# Side-chain replacements in a minibinder against a Streptomyces helix-turn-helix transcriptional regulator

The target is a helix-turn-helix transcriptional regulator from Streptomyces.

Target sequence: MIRLTQRQRQVLLLAAAGNSNARIASVLGNSAGSVAETLTAAYRRLGASDRTHAVTLAIYHGVISIGDLARIAQPADAQDQETVA

Starting binder sequence: MSARERARERLRRAAESPEPLLEVFRRLWREDPEAGFEAGYDIAREADREIADDGPPSPDSPAGRIIFAFRIALAEALEDERFREVLEEFLRR

Predicted starting complex, target first:
């Protein structure tokens, strides 16, 4: 059974949303180097060769849930623009 | 032009418009799940490489929107056994 640390999962989820390592580092208060190391470790645990492969495997194995992705897919600003008056 | 190539072109065009990309993925996967998945995966991988290394803030770019929509559509499609089989076959490689 594939298991990621809580930090690995958190970083991978932000990567799944299309964030660069620099953006992830900014969000989490970490360095970009630390983010890269965390992702590399996550890739190894998943058996992944790149970010897309890793995220796809994570979704397939249930490491990242549809609920997790749905929360990221609905940034508050995007939802707020639907309201007119 | 192949089904995969047509799907890729459709996705790229949709990403440059305000069209809901998730709806585009849903339609493509319903019409031809293998071609639709492979096209989305290829584009997402190209975009991931661009974003991961030194890319701009990604959620609002065409590449970022495609990646995110693909991930959501993929997670949603796994509830359907047909799409699960397509994904499993692809990941076995």
């Amino acid at each position: 059974m594939i298991r990621l640390t809580q930090r690995q999962r958190q970083v991978l989820l932000l990567a799944a949303a299309g964030n660069s390592n620099a953006r992830i580092a900014s969000v989490l208060g970490n360095s970009a180097g630390s983010v890269a190391e965390t992702l590399t470790a996550a890739y190894r645990r998943l058996g992944a060769s790149d970010r897309t492969h890793a995220v796809t495997l994570a979704i397939y194995h249930g490491v990242i849930s549809i609920g997790d992705l749905a929360r990221i897919a609905q940034p508050a600003d995007a939802q707020d623009q639907e309201t007119v008056a | 032009m192949s089904a995969r190539e047509r799907a890729r072109e459709r996705l790229r065009r949709a990403a440059e418009s305000p069209e809901p990309l998730l709806e585009v993925f849903r339609r493509l996967w319903r019409e031809d799940p293998e071609a639709g998945f492979e096209a989305g995966y290829d584009i997402a991988r190209e975009a991931d490489r661009e974003i991961a290394d030194d890319g701009p803030p990604s959620p609002d770019s065409p590449a970022g929107r495609i990646i995110f929509a693909f991930r959501i559509a993929l997670a949603e499609a796994l509830e359907d056994e047909r799409f699960r089989e397509v994904l499993e076959e692809f990941l076995r490689r």

All structures and binding outcomes here are computational predictions, and none comes from an assay.

## Round 1: A52G and S58G

Two binder loop residues become glycine: A52, which grazes target N21 and R51, and S58, which grazes target G18. For predicted binding, the pair is neutral, and the starting design remains the parent sequence.

Both glycines make only light contact, while binder D53 gains hydrogen bonds to target N21 and the A22 backbone. The cost of a more flexible loop may offset these bonds.

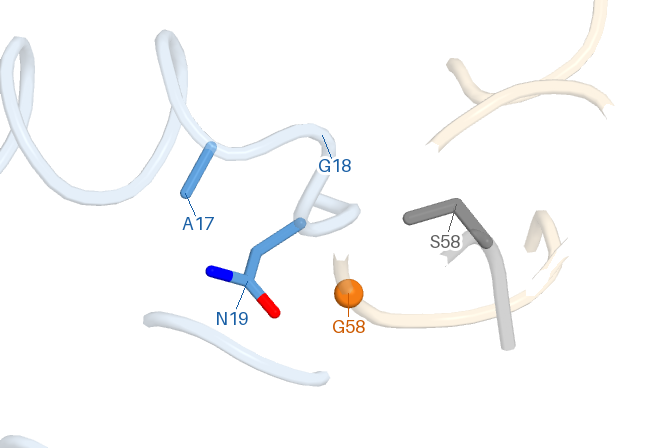
S58G near target A17, G18 and N19, with the old binder overlaid on the new pose, the old side chain gray, the new one orange and target residues blue. Only one of the repeated predictions is pictured each time, with dashes for its possible hydrogen bonds; the discussion ignores those that don't recur across predictions.

## Round 2: I72V

Binder I72, in helix 4, rests against target L69. The computed effect of I72V on target engagement is negligible, and the parent sequence stays.

Valine still reaches target L69, so the missing carbon appears dispensable. Binder A52 also gains hydrogen bonds to target N21, without evident benefit.

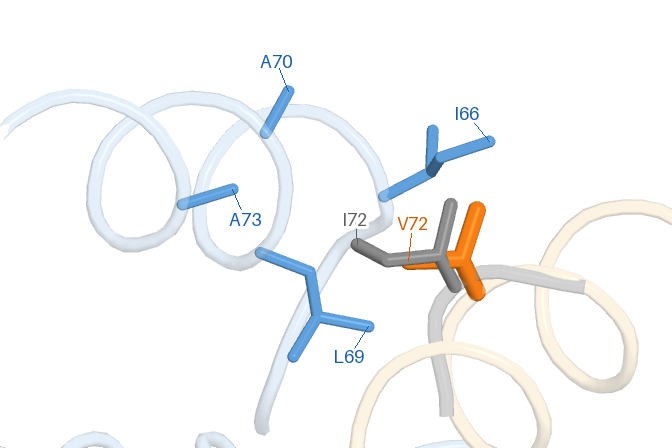
I72V with target I66, L69, A70 and A73.

## Round 3: A52G, D60S and I67N

Binder A52 brushes target N21 and R51, loop residue D60 has no lasting contact, and I67 in helix 4 skims target A16 and G18. Given these replacements, the variant is expected to surpass the parent sequence, and all three carry forward.

G52 keeps the same light contacts, neither S60 nor N67 engages the target steadily, and binder I72 loses its contact with target L69. The contacts do not explain the gain, and no single replacement can take the credit.

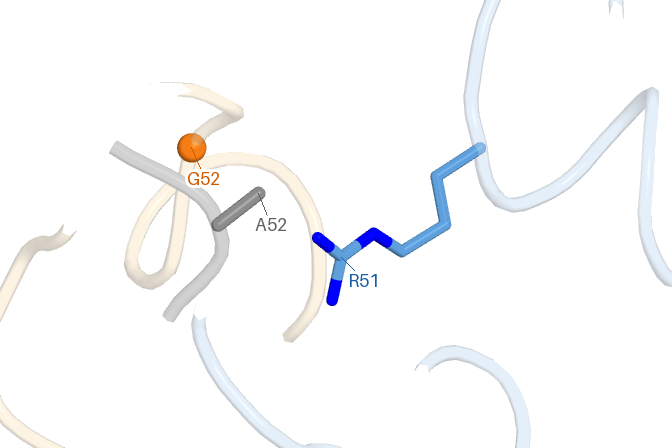
A52G beside target R51.

## Round 4: A44F, S58M and A75N

Binder A44, in helix 3, lightly touches target T52, S58 makes no persistent contact, and A75, in helix 4, sits against target I66. The replacements leave the binder's predicted hold far looser, and they are discarded.

The variant cannot be placed reliably on the target, so its contacts are unknown. Phenylalanine may crowd a space suited to alanine, or asparagine may bring a polar amide against hydrophobic target I66.

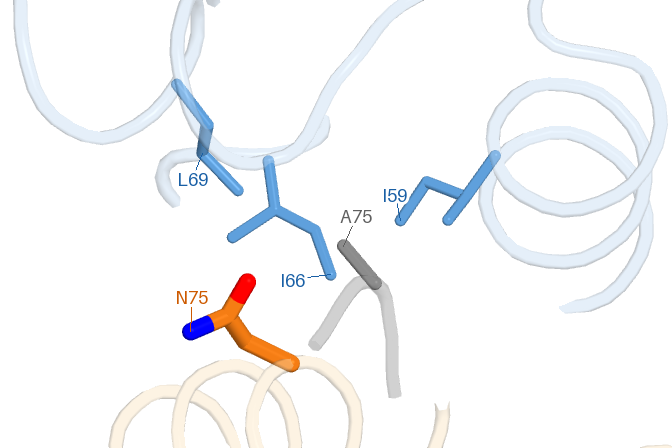
A75N with target I59, I66 and L69.

## Round 5: D48Y, I51F and R65H

In helix 3, binder D48 lies against target R51 and hydrogen-bonds to T52, including its backbone. Binder I51 covers target G18 and S20, while R65 has no stable contact. Predicted binding drops sharply, and the parent sequence stands.

Y48 still meets target R51 but lacks the hydrogen bonds, and neither F51 nor H65 holds a contact. Binder F68 loses target I72. A salt bridge from binder R45 to target D50 and a backbone hydrogen bond from binder D53 to target R51 do not compensate. The two aromatic rings may be too bulky here, although neither is tested alone.

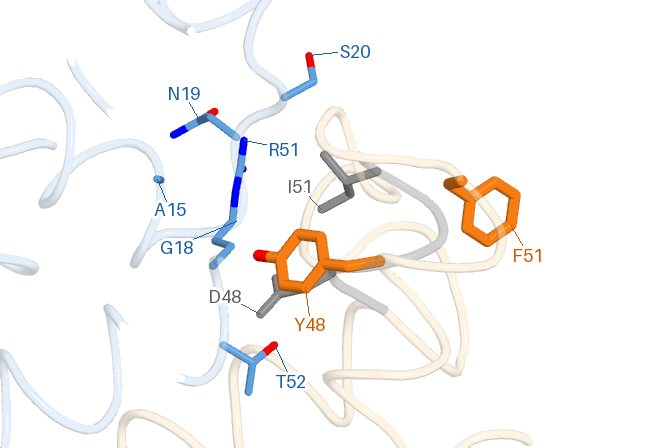
D48Y and I51F with target G18, N19, S20, R51 and T52.

## Round 6: S58Y

Binder S58 has no regular partner on the target. As far as modelled binding goes, S58Y is neutral, and it is not retained.

The tyrosine settles against target A17 and G18. Covering this patch from a loop seems to return about as much as it costs.

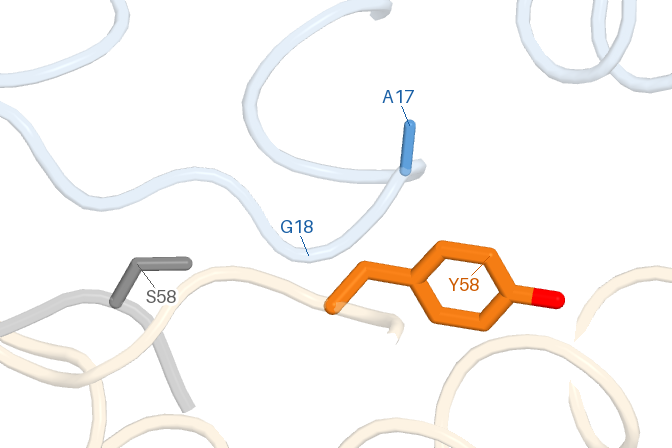
S58Y near target A17 and G18, with the old binder overlaid on the new pose.

## Round 7: R71N

Binder R71, in helix 4, hydrogen-bonds to the backbone of target A16 and lies against A16, V55 and I59. Predicted engagement improves with R71N, which enters the parent sequence.

Asparagine keeps the hydrogen bond and the contacts with target V55 and I59. Binder D48 trades its bond to the target T52 backbone for a salt bridge with target R51. A shorter, uncharged side chain probably suits this hydrophobic patch better than a long, charged one.

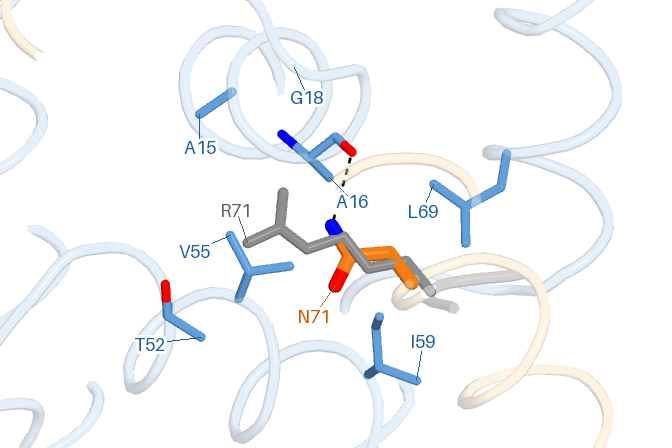
R71N with target A16, V55, I59 and L69.

## Round 8: F68Y

Binder F68, in helix 4, nestles among target A17, L69, I72 and A73. Given F68Y, the variant is expected to equal the parent sequence, which is kept.

Tyrosine adds a hydrogen bond to the target L69 backbone but loses target I72, and binder N71 gains contact with target L69. The new bond may merely repay the cost of taking the hydroxyl out of water.

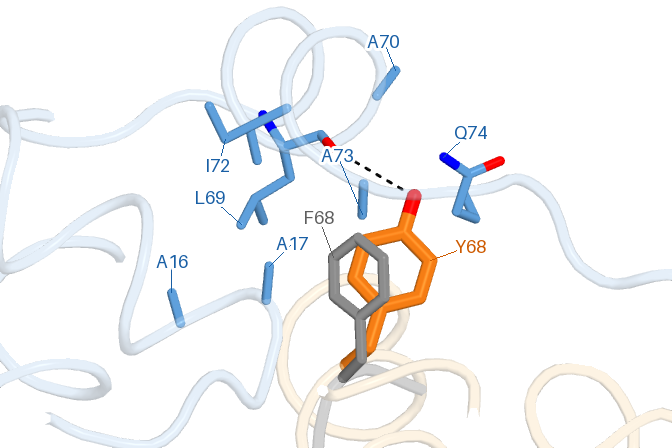
F68Y with target A17, L69, I72 and A73.

## Round 9: G52A and N71A

Binder G52 skims target S20, N21 and R51. Binder N71 bonds to the target A16 backbone and contacts V55 and I59. The pair leaves the predicted hold tighter, and both replacements carry forward.

The restored A52 forms a backbone-to-backbone hydrogen bond with target N21. A71 exchanges the asparagine's contacts for one with target L69, and binder Y41 loses target T56. Alanine may steady the loop at 52, while at 71 it favors the helix and spares a hydrophobic patch a polar group. This round cannot separate the two effects.

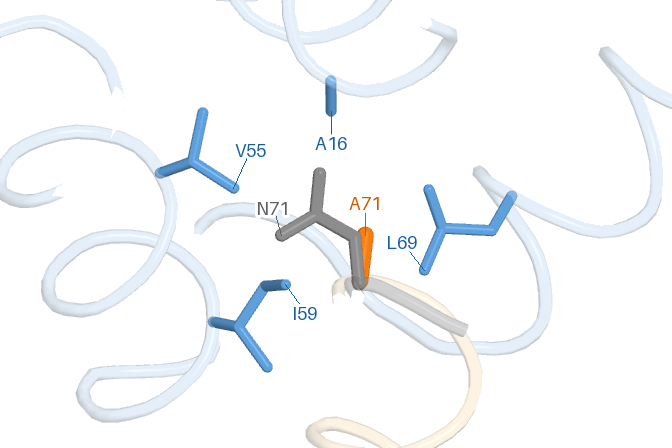
N71A with target A16, V55, I59 and L69.

## Round 10: A71N, I72V and E88D

Binder A71 rests on target L69, and binder I72 grazes target I66 and L69. Binder E88, in helix 5, lies against target Y60 and hydrogen-bonds to it. Computed binding drops with these replacements, and none is kept.

N71 regains the target A16 backbone bond and touches A16 and I59, while V72 and D88 preserve their predecessors' contacts. Binder Y41 gains target T56 but loses H53. The contacts change most around position 71, which makes it a plausible cause.

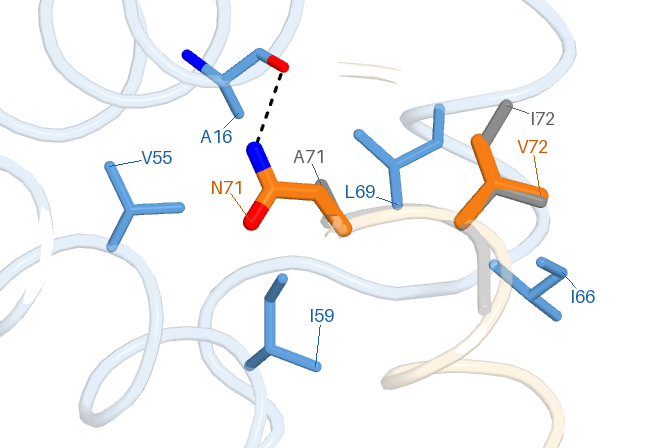
A71N and I72V with target A16, V55, I59, I66 and L69.

## Round 11: A71N and E88D

Binder A71, against target L69, and binder E88, bonded to target Y60, are now replaced without I72V. For predicted binding the pair is detrimental, and the parent sequence remains.

N71, D88 and Y41 of the binder behave as in round 10, so the loss does not require valine. Either the amide at 71 or the shorter reach of aspartate at 88 could be responsible.

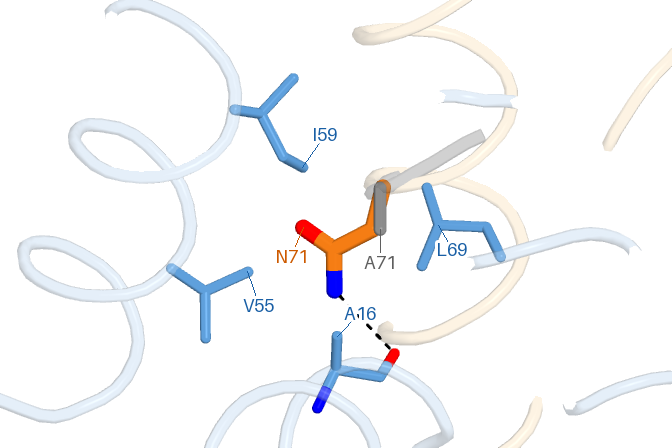
A71N with target A16, V55, I59 and L69.

## Round 12: A52G, S58G and A71N

Binder A52 shares a backbone hydrogen bond with target N21, S58 is without a steady partner, and A71 meets target L69. Modelled engagement is reduced, and the replacements are set aside.

G52 loses its bond, while N71 returns to target A16, V55 and I59. Binder G58 and G55 make backbone hydrogen bonds to target N19 and S20 respectively, binder P57 meets target R23, and binder Y41 regains target T56. These additions apparently cannot make up for reversing round 9, even with binder E88 intact.

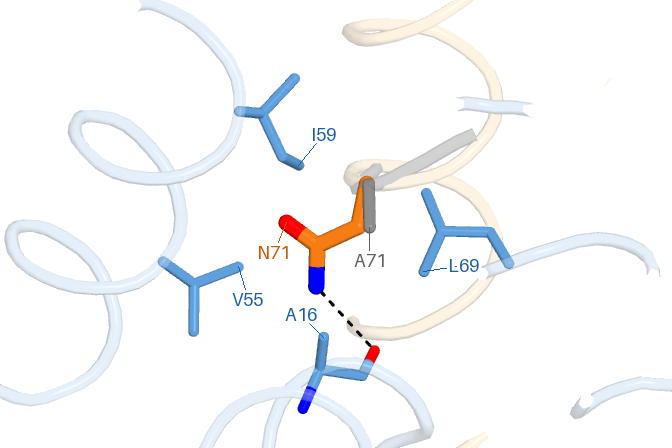
A71N with target A16, V55, I59 and L69.

## Round 13: A52G, A71N and E88D

In the parent sequence, these binder positions engage target N21, L69 and Y60 respectively. The variant is expected to fall short of that sequence and is not adopted.

G52 again loses the backbone bond, N71 contacts target A16 and I59, and D88 keeps its bond to target Y60. A71N is common to rounds 10 through 13, so it is the simplest explanation for their losses, although it is never made alone.

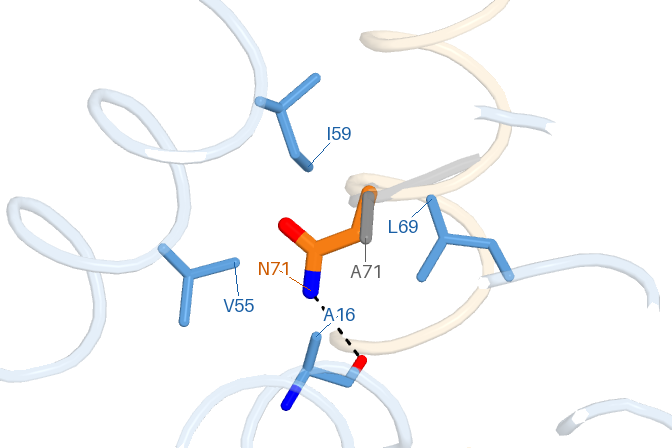
A71N with target A16, V55, I59 and L69.

## Round 14: S58G

Binder S58 makes no sustained contact with the target. S58G leaves the predicted hold about as it was, so serine stays.

Glycine only brushes target G18, N19 and R23. Since serine, glycine and tyrosine perform similarly here, this position seems to contribute little, and S58G is an unlikely cause of the loss in round 12.

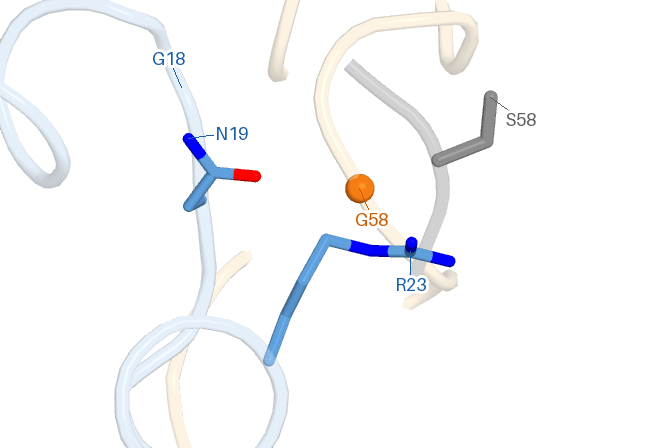
S58G with target G18, N19 and R23.

## Round 15: Y41A, P57G and L74K

Binder Y41, in helix 3, covers target T52 and H53. Loop residue P57 grazes target R23, and L74, in helix 4, lies across target T56 and I59. Predicted binding drops steeply, and the parent sequence is unchanged.

A41 no longer holds any contact, and G57 makes a backbone bond to target S20. K74 keeps the leucine's partners and adds a hydrogen bond to target T56. Binder D48 trades its salt bridge for hydrogen bonds to target T52. Removing the aromatic ring and placing a charge beside target I59 are both plausible causes, and a looser loop may contribute.

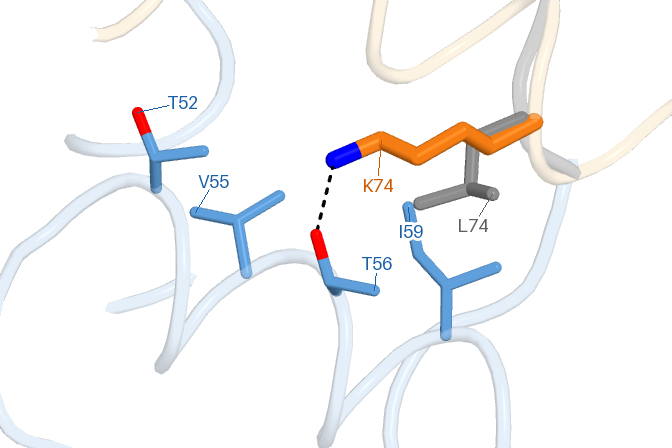
L74K with target T52, V55, T56 and I59.

## Round 16: D48A and P57A

Binder D48 lies against target R51 and forms a salt bridge with it, while binder P57 lightly touches target R23. In terms of predicted binding, the pair is neutral and is not carried forward.

A48 still touches target R51, and A57 forms a backbone-to-backbone bond with target S20. Binder A44 and G55 gain backbone bonds to target T52 and S20 respectively, and binder P59 meets target A17. The salt bridge thus appears dispensable, or at least replaceable. Losing the acid alone probably does not explain round 5.

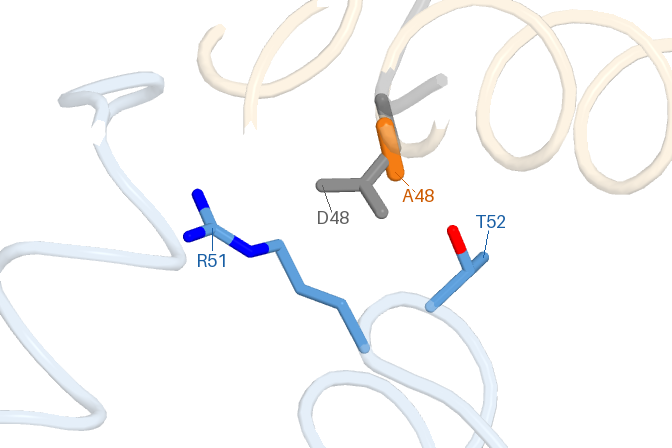
D48A with target R51 and T52.

## The final design

The best design is the parent sequence from round 9, which is predicted to bind far better than the starting design. Its net replacements are D60S, I67N and R71A, with position 52 back at alanine.

Final binder sequence: MSARERARERLRRAAESPEPLLEVFRRLWREDPEAGFEAGYDIAREADREIADDGPPSPSSPAGRINFAFAIALAEALEDERFREVLEEFLRR

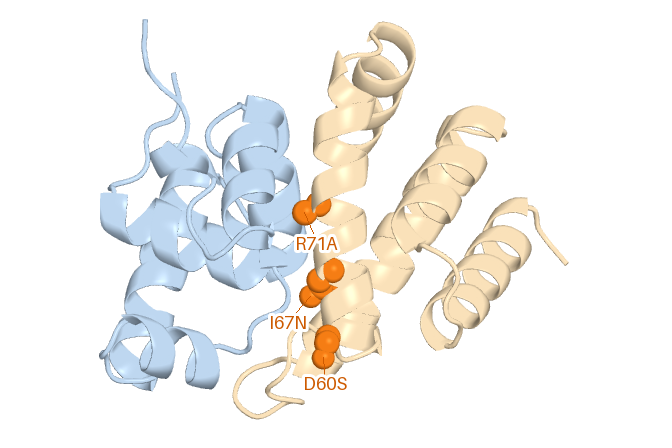
The whole final complex, with the target pale blue, the binder pale orange and side chains that differ from the start shown as orange spheres.

## What the predictions favor against this target

The predictions favor a largely hydrophobic face on binder helices 4 and 5. An aromatic ring at 68 fits among target A17, L69, I72 and A73. Leucines at 74, 78, 87 and 91 together cover target T56, L57, I59 and Y60, and alanines at 71 and 75 meet target L69 and I66. Position 71 appears to prefer a small, nonpolar side chain, even at the cost of a hydrogen bond. Binder R84 and E88 also flank target Y60, with the glutamate hydrogen-bonded to it.

In binder helix 3, the favored arrangement has Y41 over target T52 and H53, R45 against target T52, I51 over target G18 and S20, and aspartate or alanine at 48 beside target R51. In the binder loop, the A52 backbone and D53 bond to target N21, and P59 rests on target R23. S60 and N67 accompany a predicted gain without steady contacts of their own, while binder positions 58 and 72 tolerate some variation.

The replacements to avoid are bulky rings at binder positions 44, 48 and 51, polar or charged side chains at 71, 74 and 75, and removal of the ring at 41. Most of these warnings come from combined replacements, so the blame for each is uncertain. Added hydrogen bonds alone are a poor guide to predicted binding at this site.